Student: The target is an OmpA-like domain-containing protein from Alphaproteobacteria: MRVNFAFDSAAIALDQKPALRQLCRIMEEMDIKLVRVIGHTDAVGGAAYNQQLSMLRAKEVTRFFADECHIALERLEAVGVGEQFLLNSGNPKADENRRVEFQAVS

The starting design is an 86-residue minibinder: NSLNLNRRVRFELVLEDPSGFRFIIIAERPLKDALEAVRRFIEYFYGAEPSEVEIYTEDGEEIPFEDVEEYLAEHPGAVFRIRLRQ

Here is the predicted structure of the unmutated complex.
Amino acid sequence: MRVNFAFDSAAIALDQKPALRQLCRIMEEMDIKLVRVIGHTDAVGGAAYNQQLSMLRAKEVTRFFADECHIALERLEAVGVGEQFLLNSGNPKADENRRVEFQAVS
Amino acid sequence: NSLNLNRRVRFELVLEDPSGFRFIIIAERPLKDALEAVRRFIEYFYGAEPSEVEIYTEDGEEIPFEDVEEYLAEHPGAVFRIRLRQ
Repeated sequence: MRVNFAFDSAAIALDQKPALRQLCRIMEEMDIKLVRVIGHTDAVGGAAYNQQLSMLRAKEVTRFFADECHIALERLEAVGVGEQFLLNSGNPKADENRRVEFQAVS
Repeated sequence: NSLNLNRRVRFELVLEDPSGFRFIIIAERPLKDALEAVRRFIEYFYGAEPSEVEIYTEDGEEIPFEDVEEYLAEHPGAVFRIRLRQ
């Protein structure tokens, strides 16, 4: 399962929503106190712009959790890290770098 | 902490799927409950039994699921990386 984004986009694709709903079930059943959603970009464009885009990606996912899964906002944290932590550092422009990742406190 | 049976242990699970997606769990449980918690995270994230995943310690050693409790007792704050067997 992968929560990835098109170039220059923070939109959650329809085919990614089932995976996000599975994460919602985990959050409800496993005593998760807080979920931090961490937004990332590839290395295309300026760092300041990518910081903002990564934060927007994280916020769109937290909004999905709040709206679709009814998870209280105080249990959700959005963090944008721009291009600072590439998944594929050998190919900084690769599609797989445009993603969100999750940390859950249980 | 004061009692072995109720000793709380902190651990981290890095749950990876075949596409490279990661879901990180930062957990604290009494040691007696830690292994069952790991089993349930494996079940809910992968839809899998523990025998269907690989579990790696921070230094890259694969350990069997049944060794997780002992490893955690000896290594407070341990990080386990988990992925489906290929």

Where do they meet?

Tutor: The binder's second strand pairs with the backbone of target Phe102, Ala104 and Ser106. Its first helix lies against target Gln22, Ile26, Glu29 and Met30. All structures and binding effects here are computed, and none has been tested experimentally.

Student: What happens with binder Phe21 to Leu, Ile26 to Phe and Tyr44 to His?

Tutor: Predicted affinity rises, making this mutant the reference, the best design so far, on which further substitutions are made. On the strand, Leu21 loses target Phe102, while Phe26 keeps the backbone pairing and adds packing against target Gln103. On the helix, His44 still hydrogen-bonds to target Glu29 but loses target Ile26. No substitution can be credited alone.

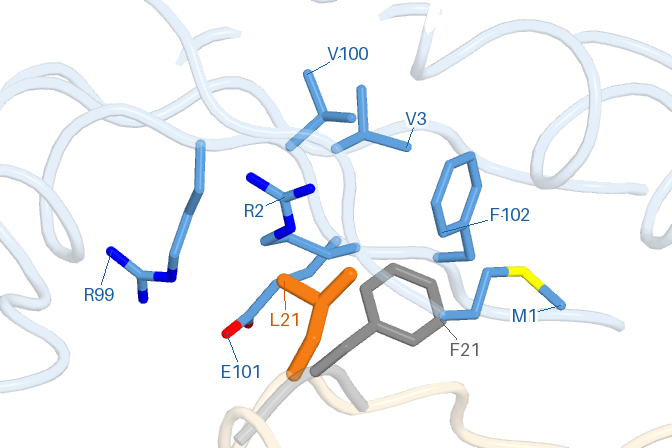
Phe21 to Leu near target Met1, Arg2 and Phe102, with the old side chain gray, the new orange and the target blue. Here and below, any dashes link polar atoms that lie close in one sampled model; the text counts only contacts that most of the models share.

Student: Glu28 to Asp and Phe41 to Lys?

Tutor: Predicted affinity falls sharply, and no reliable pose emerges. Glu28 pairs with target Ser106 in the reference, and Phe41 covers target Met30 and Ile32. A charge probably suits that greasy patch poorly.

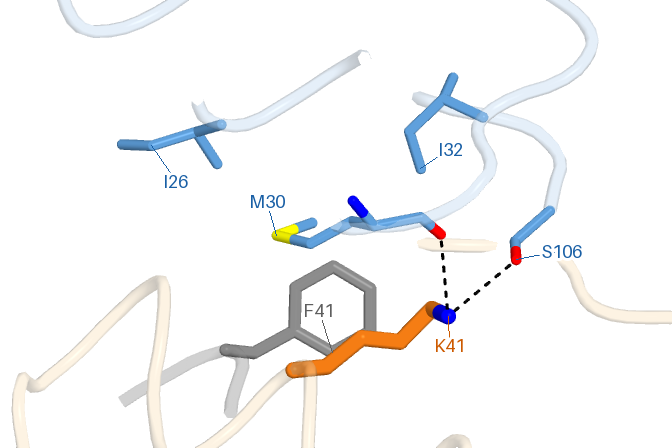
Phe41 to Lys near target Met30 and Ile32.

Student: Arg22 to Tyr, Phe23 to Leu and Ile25 to Leu?

Tutor: Predicted affinity is about unchanged, so the reference stays. Tyr22 gains hydrogen bonds to target Met1 and Glu101, and Leu25 meets target Ala104, but binder Leu23 loses target Leu23 and Ile26. Gains and losses along the strand may cancel.

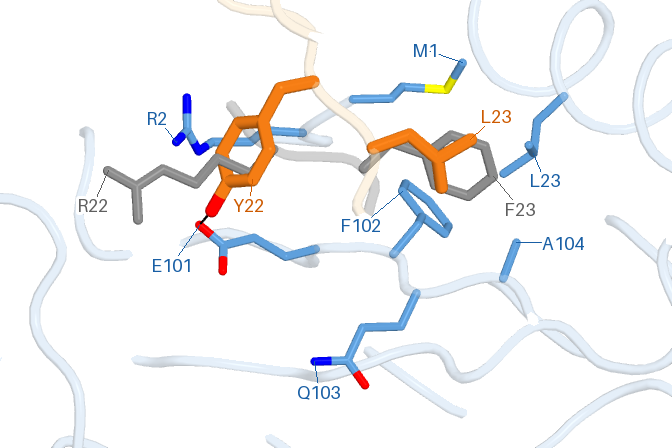
Phe23 to Leu and Arg22 to Tyr near target Glu101 and Phe102.

Student: Ser19 to Asp, Phe26 to His and Arg40 to Tyr?

Tutor: There is a large fall in predicted affinity. Asp19, in a loop, engages target Arg2, and Tyr40 hydrogen-bonds to target Glu29. However, His26 loses target Gln103 and binder Phe45 loses target Ile26, which may outweigh those contacts.

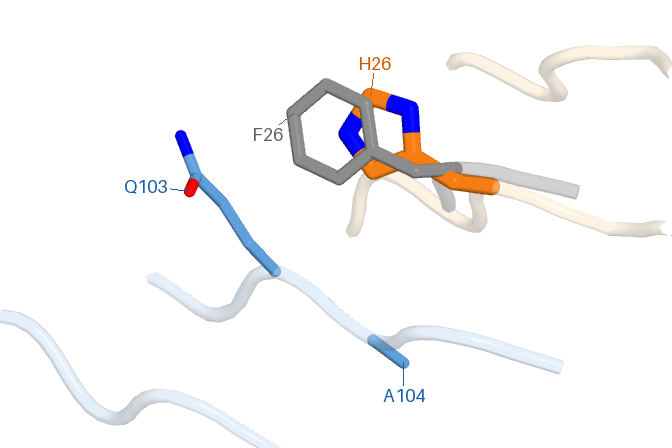
Phe26 to His near target Gln103 and Ala104.

Student: Ile25 to Val and His44 to Leu?

Tutor: Predicted affinity rises, and this becomes the reference. Val25 remains peripheral. Leu44 trades a hydrogen bond to target Glu29 for packing against target Ile26, plausibly a better match for that nonpolar side chain. Binder Phe41 also reaches that isoleucine, and binder Arg40 swaps its bond to the backbone of target Glu29 for a salt bridge.

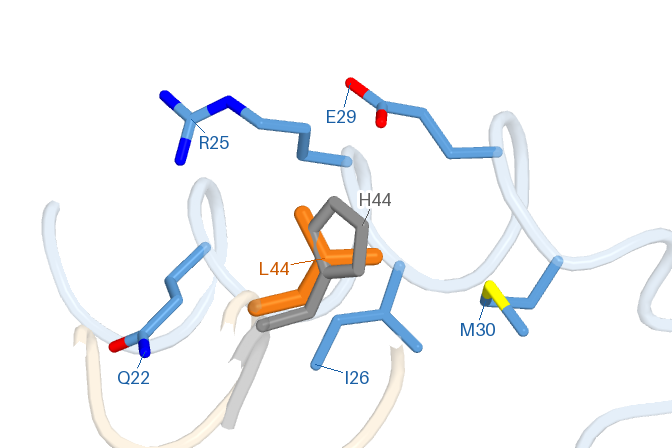
His44 to Leu near target Ile26, Glu29 and Met30.

Student: What about Gly20 to Met, Ala27 to Lys and Phe45 to Lys?

Tutor: Predicted affinity falls steeply, leaving the pose uncertain. Gly20 and Ala27 hardly contact the target, whereas Phe45 rests on target Leu23 and Ile26, so a charge there is the likeliest cause.

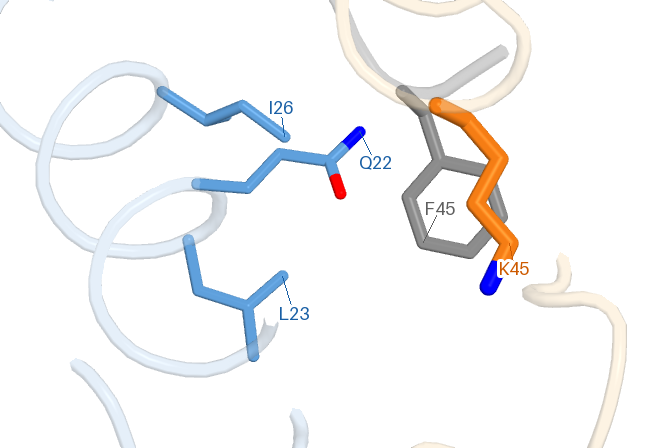
Phe45 to Lys, overlaid on the earlier pose, near target Leu23 and Ile26.

Student: Arg22 to Ile, Phe26 to Leu and Arg40 to Asn?

Tutor: Predicted affinity falls. Replacing the arginines removes salt bridges to target Glu101 and Glu29, and Leu26 keeps its backbone bonds but loses target Gln103. Any of these losses could contribute.

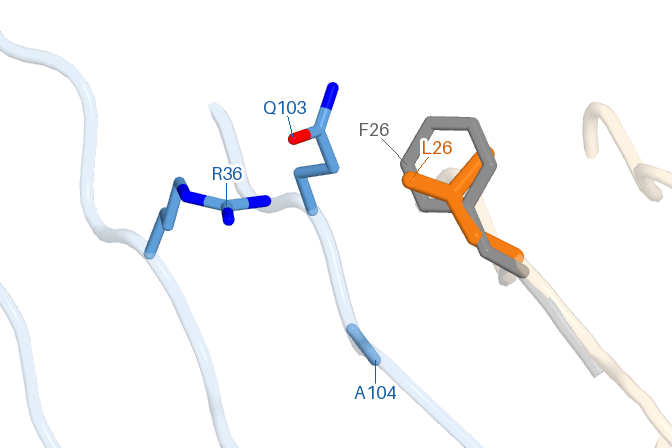
Phe26 to Leu near target Gln103 and Ala104.

Student: Leu21 to Ala, Phe23 to Tyr and Phe26 to Arg?

Tutor: This mutant's predicted affinity falls a long way. Ala21 no longer reaches target Phe102, Tyr23 gains target Met1 but loses target Ile26 and Ala104, and Arg26 sits near target Arg36. Lost packing and charge repulsion may both matter.

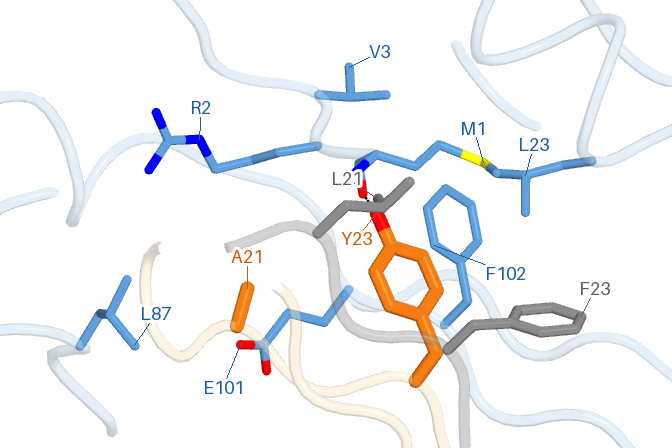
Phe23 to Tyr and Leu21 to Ala near target Met1, Leu23 and Phe102.

Student: Phe26 to Leu, Phe41 to Arg and Phe45 to Tyr?

Tutor: Predicted affinity falls heavily. Leu26 loses target Gln103, Arg41 keeps target Met30 but loses target Ile26 and Ile32, and Tyr45 leaves its place on the target helix. Added polarity seems unwelcome on this hydrophobic surface.

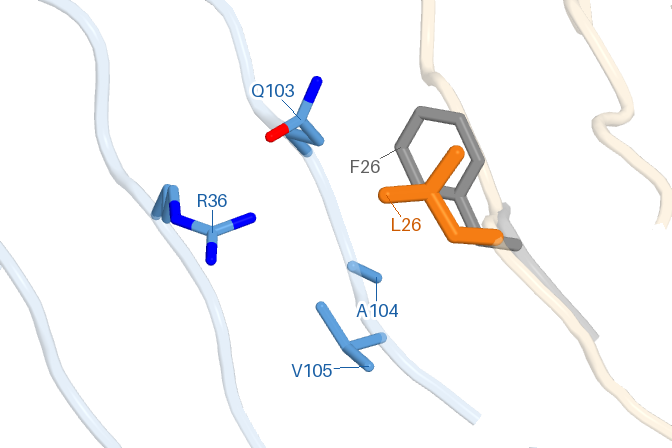
Phe26 to Leu near target Arg36 and Gln103.

Student: Phe23 to Leu, Ile24 to Thr and Tyr46 to Phe?

Tutor: Predicted affinity rises, and all three carry into the reference. Binder Leu23 retains target Leu23, Ile26 and Phe102 while losing target Ala104. Thr24 keeps the same backbone bonds, and Phe46, like the tyrosine, only grazes target Gln22. These contacts don't explain the gain.

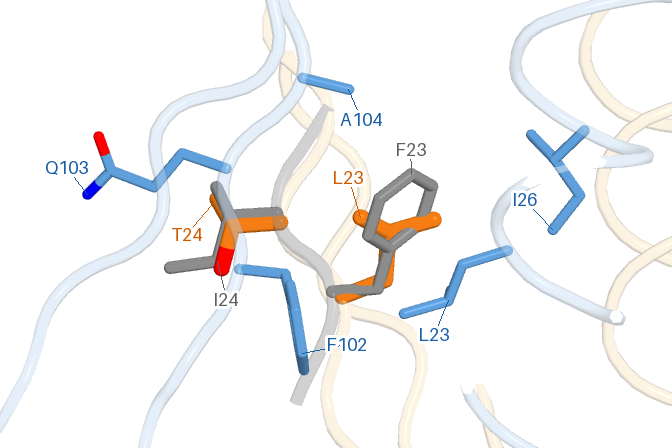
Phe23 to Leu and Ile24 to Thr near target Phe102 and Ala104.

Student: How about Phe41 to Val and Leu44 to Arg?

Tutor: A steep fall in predicted affinity follows. Both helix positions lose target Ile26, and the short Val41 also loses target Ile32. Arg44 forms a salt bridge with target Glu29, apparently too little compensation.

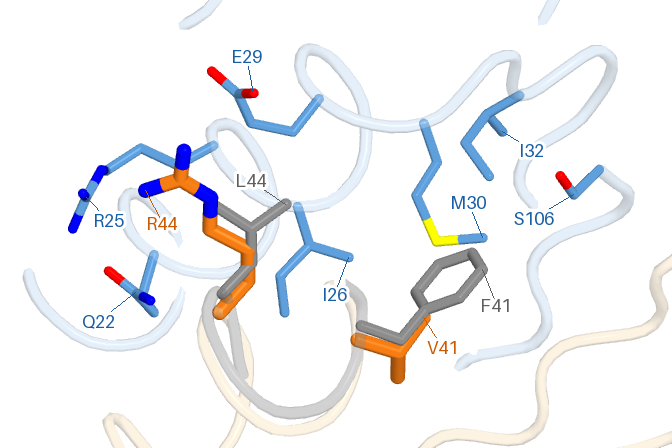
Leu44 to Arg and Phe41 to Val near target Ile26, Glu29 and Ile32.

Student: Phe41 to Ile and Phe45 to Thr?

Tutor: Predicted affinity falls sharply. Ile41 retains only target Met30, and Thr45 keeps the backbone bond to target Gln22 but loses target Ile26. Neither is charged, which suggests that side-chain reach matters too.

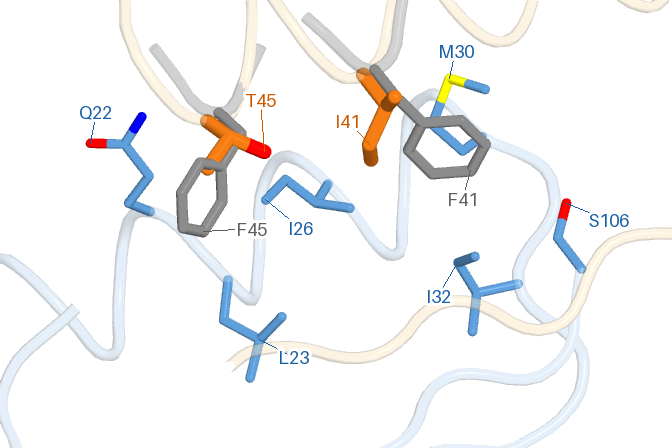
Phe41 to Ile and Phe45 to Thr near target Ile26 and Met30.

Student: Leu23 to Arg, Glu28 to Arg and Arg29 to Ala?

Tutor: Predicted affinity falls greatly, with no dependable pose. Arg23 would put a charge where leucine meets target Leu23, Ile26 and Phe102, and Ala29 lacks the side chain that hydrogen-bonds to target Ser106. Glu28 pairs through its backbone, so its role is less clear.

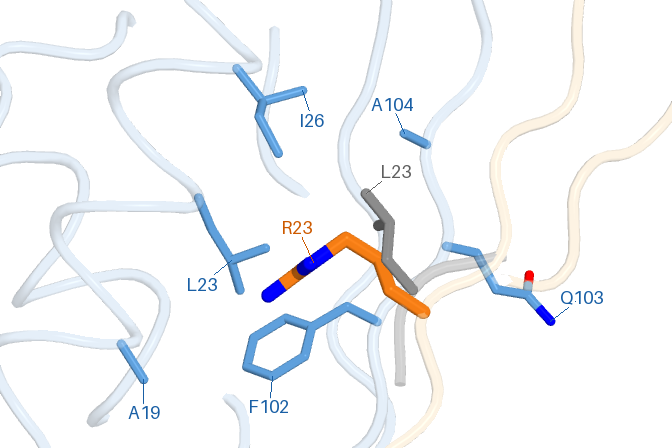
Leu23 to Arg, overlaid on the earlier pose, near target Leu23, Ile26 and Phe102.

Student: Asp17 to Trp, Leu21 to Met and Phe45 to Leu?

Tutor: The fall in predicted affinity is large. Trp17 finds no lasting contact, and Met21 leaves target Leu23 and Phe102 for target Met1. Leu45 still touches target Ile26, but binder Leu23, Phe41 and Leu44 all lose it, suggesting a broadly loosened interface.

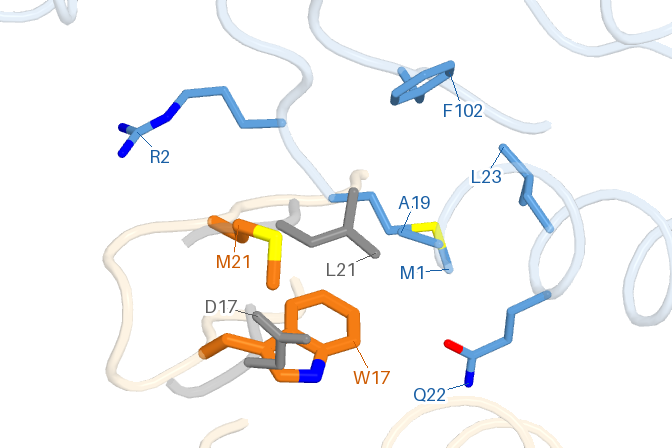
Leu21 to Met and Asp17 to Trp near target Met1 and Phe102.

Student: Phe41 to Tyr, Phe45 to Leu and Phe46 to Thr?

Tutor: Predicted affinity falls far below the reference. Tyr41 keeps its packing and hydrogen-bonds to target Ser106, while binder Arg29 loses its bond to that residue's backbone. Leu45 loses the bond to target Gln22, and Thr46 has no stable contact. These modest changes only partly explain the drop.

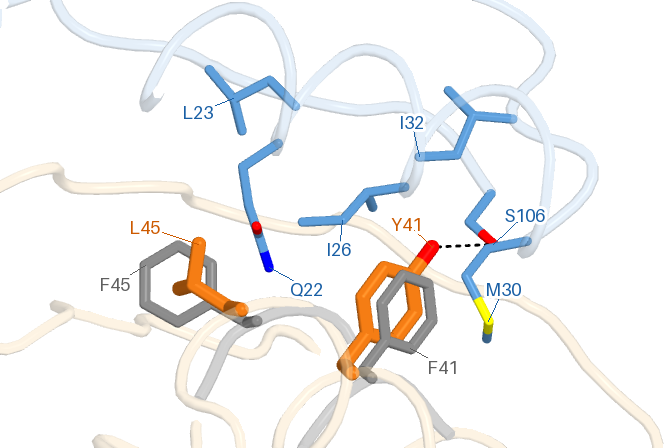
Phe41 to Tyr and Phe45 to Leu near target Gln22, Ile26 and Ser106.

Student: Leu21 to Glu, Leu23 to Arg and Thr24 to Ile?

Tutor: Predicted affinity falls drastically, and the binder cannot be placed reliably. Isoleucine at 24 is tolerated in earlier references, so suspicion rests on the charges, which replace leucines covering target Leu23 and Phe102 and would be costly to bury.

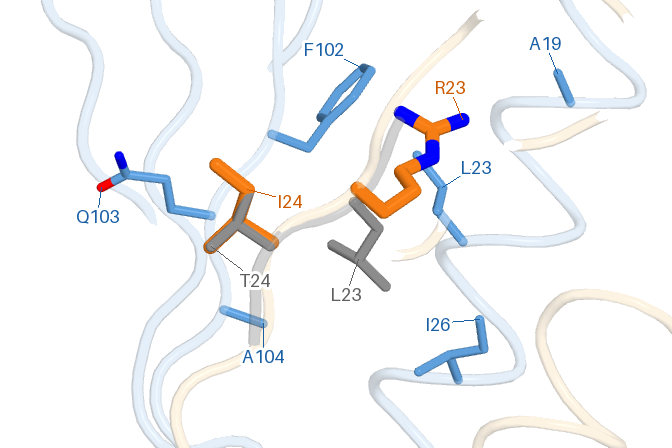
Leu23 to Arg and Thr24 to Ile, overlaid on the earlier pose, near target Leu23 and Phe102.

Student: Leu21 to Phe, Leu23 to Ala and Val25 to Ile?

Tutor: Predicted affinity falls steeply. Phe21 adds target Val3 and Ala19, and Ile25 stays peripheral, but Ala23 only brushes target Leu23 and Phe102. Alanine probably leaves a gap that the neighboring ring cannot make up for.

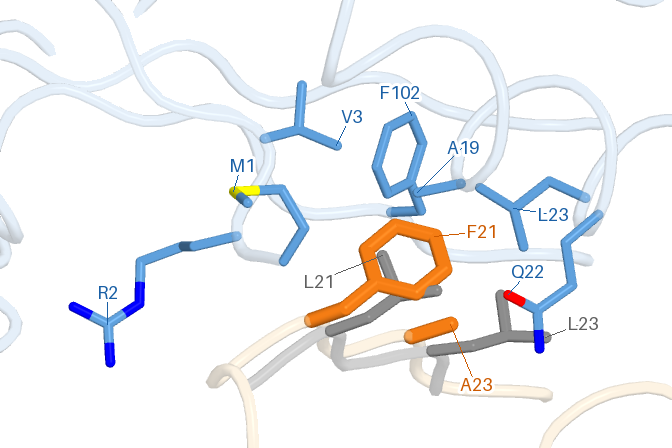
Leu21 to Phe and Leu23 to Ala near target Ala19, Leu23 and Phe102.

Student: Which design is best overall?

Tutor: The last reference, carrying Leu21, Leu23, Thr24, Val25, Phe26, Leu44 and Phe46, with a confidently modeled interface and predicted affinity far above the start: NSLNLNRRVRFELVLEDPSGLRLTVFAERPLKDALEAVRRFIELFFGAEPSEVEIYTEDGEEIPFEDVEEYLAEHPGAVFRIRLRQ

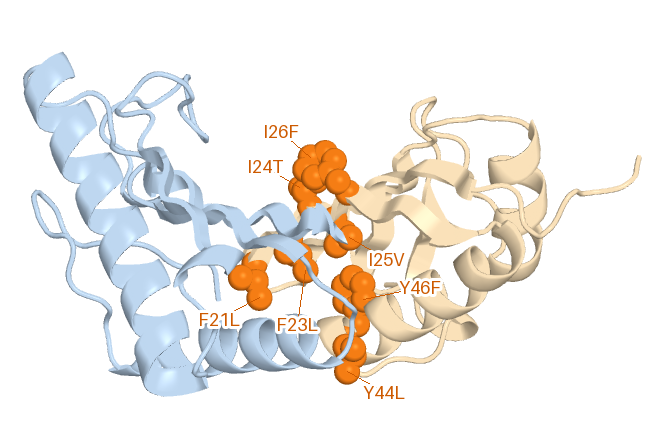
The final complex, with the target pale blue, the binder pale orange and substituted side chains as orange spheres.

Student: So what does this target want from a binder?

Tutor: The predictions favor strand pairing through the backbone of binder positions 24, 26 and 28, beside a hydrophobic cluster. Leucines at 21 and 23 cover target Leu23 and Phe102, while binder Phe41, Leu44 and Phe45 gather around target Ile26. At the edges, they favor Phe26 against target Gln103, Arg40 paired with target Glu29, and Arg29 bonded to target Ser106.

They disfavor charges at binder 21, 23, 41, 44 and 45, alanine at 21 or 23, and a positive charge near target Arg36. Every mutant replacing Phe41 or Phe45 loses much predicted affinity, although each carries other substitutions, so these individual preferences remain inferences.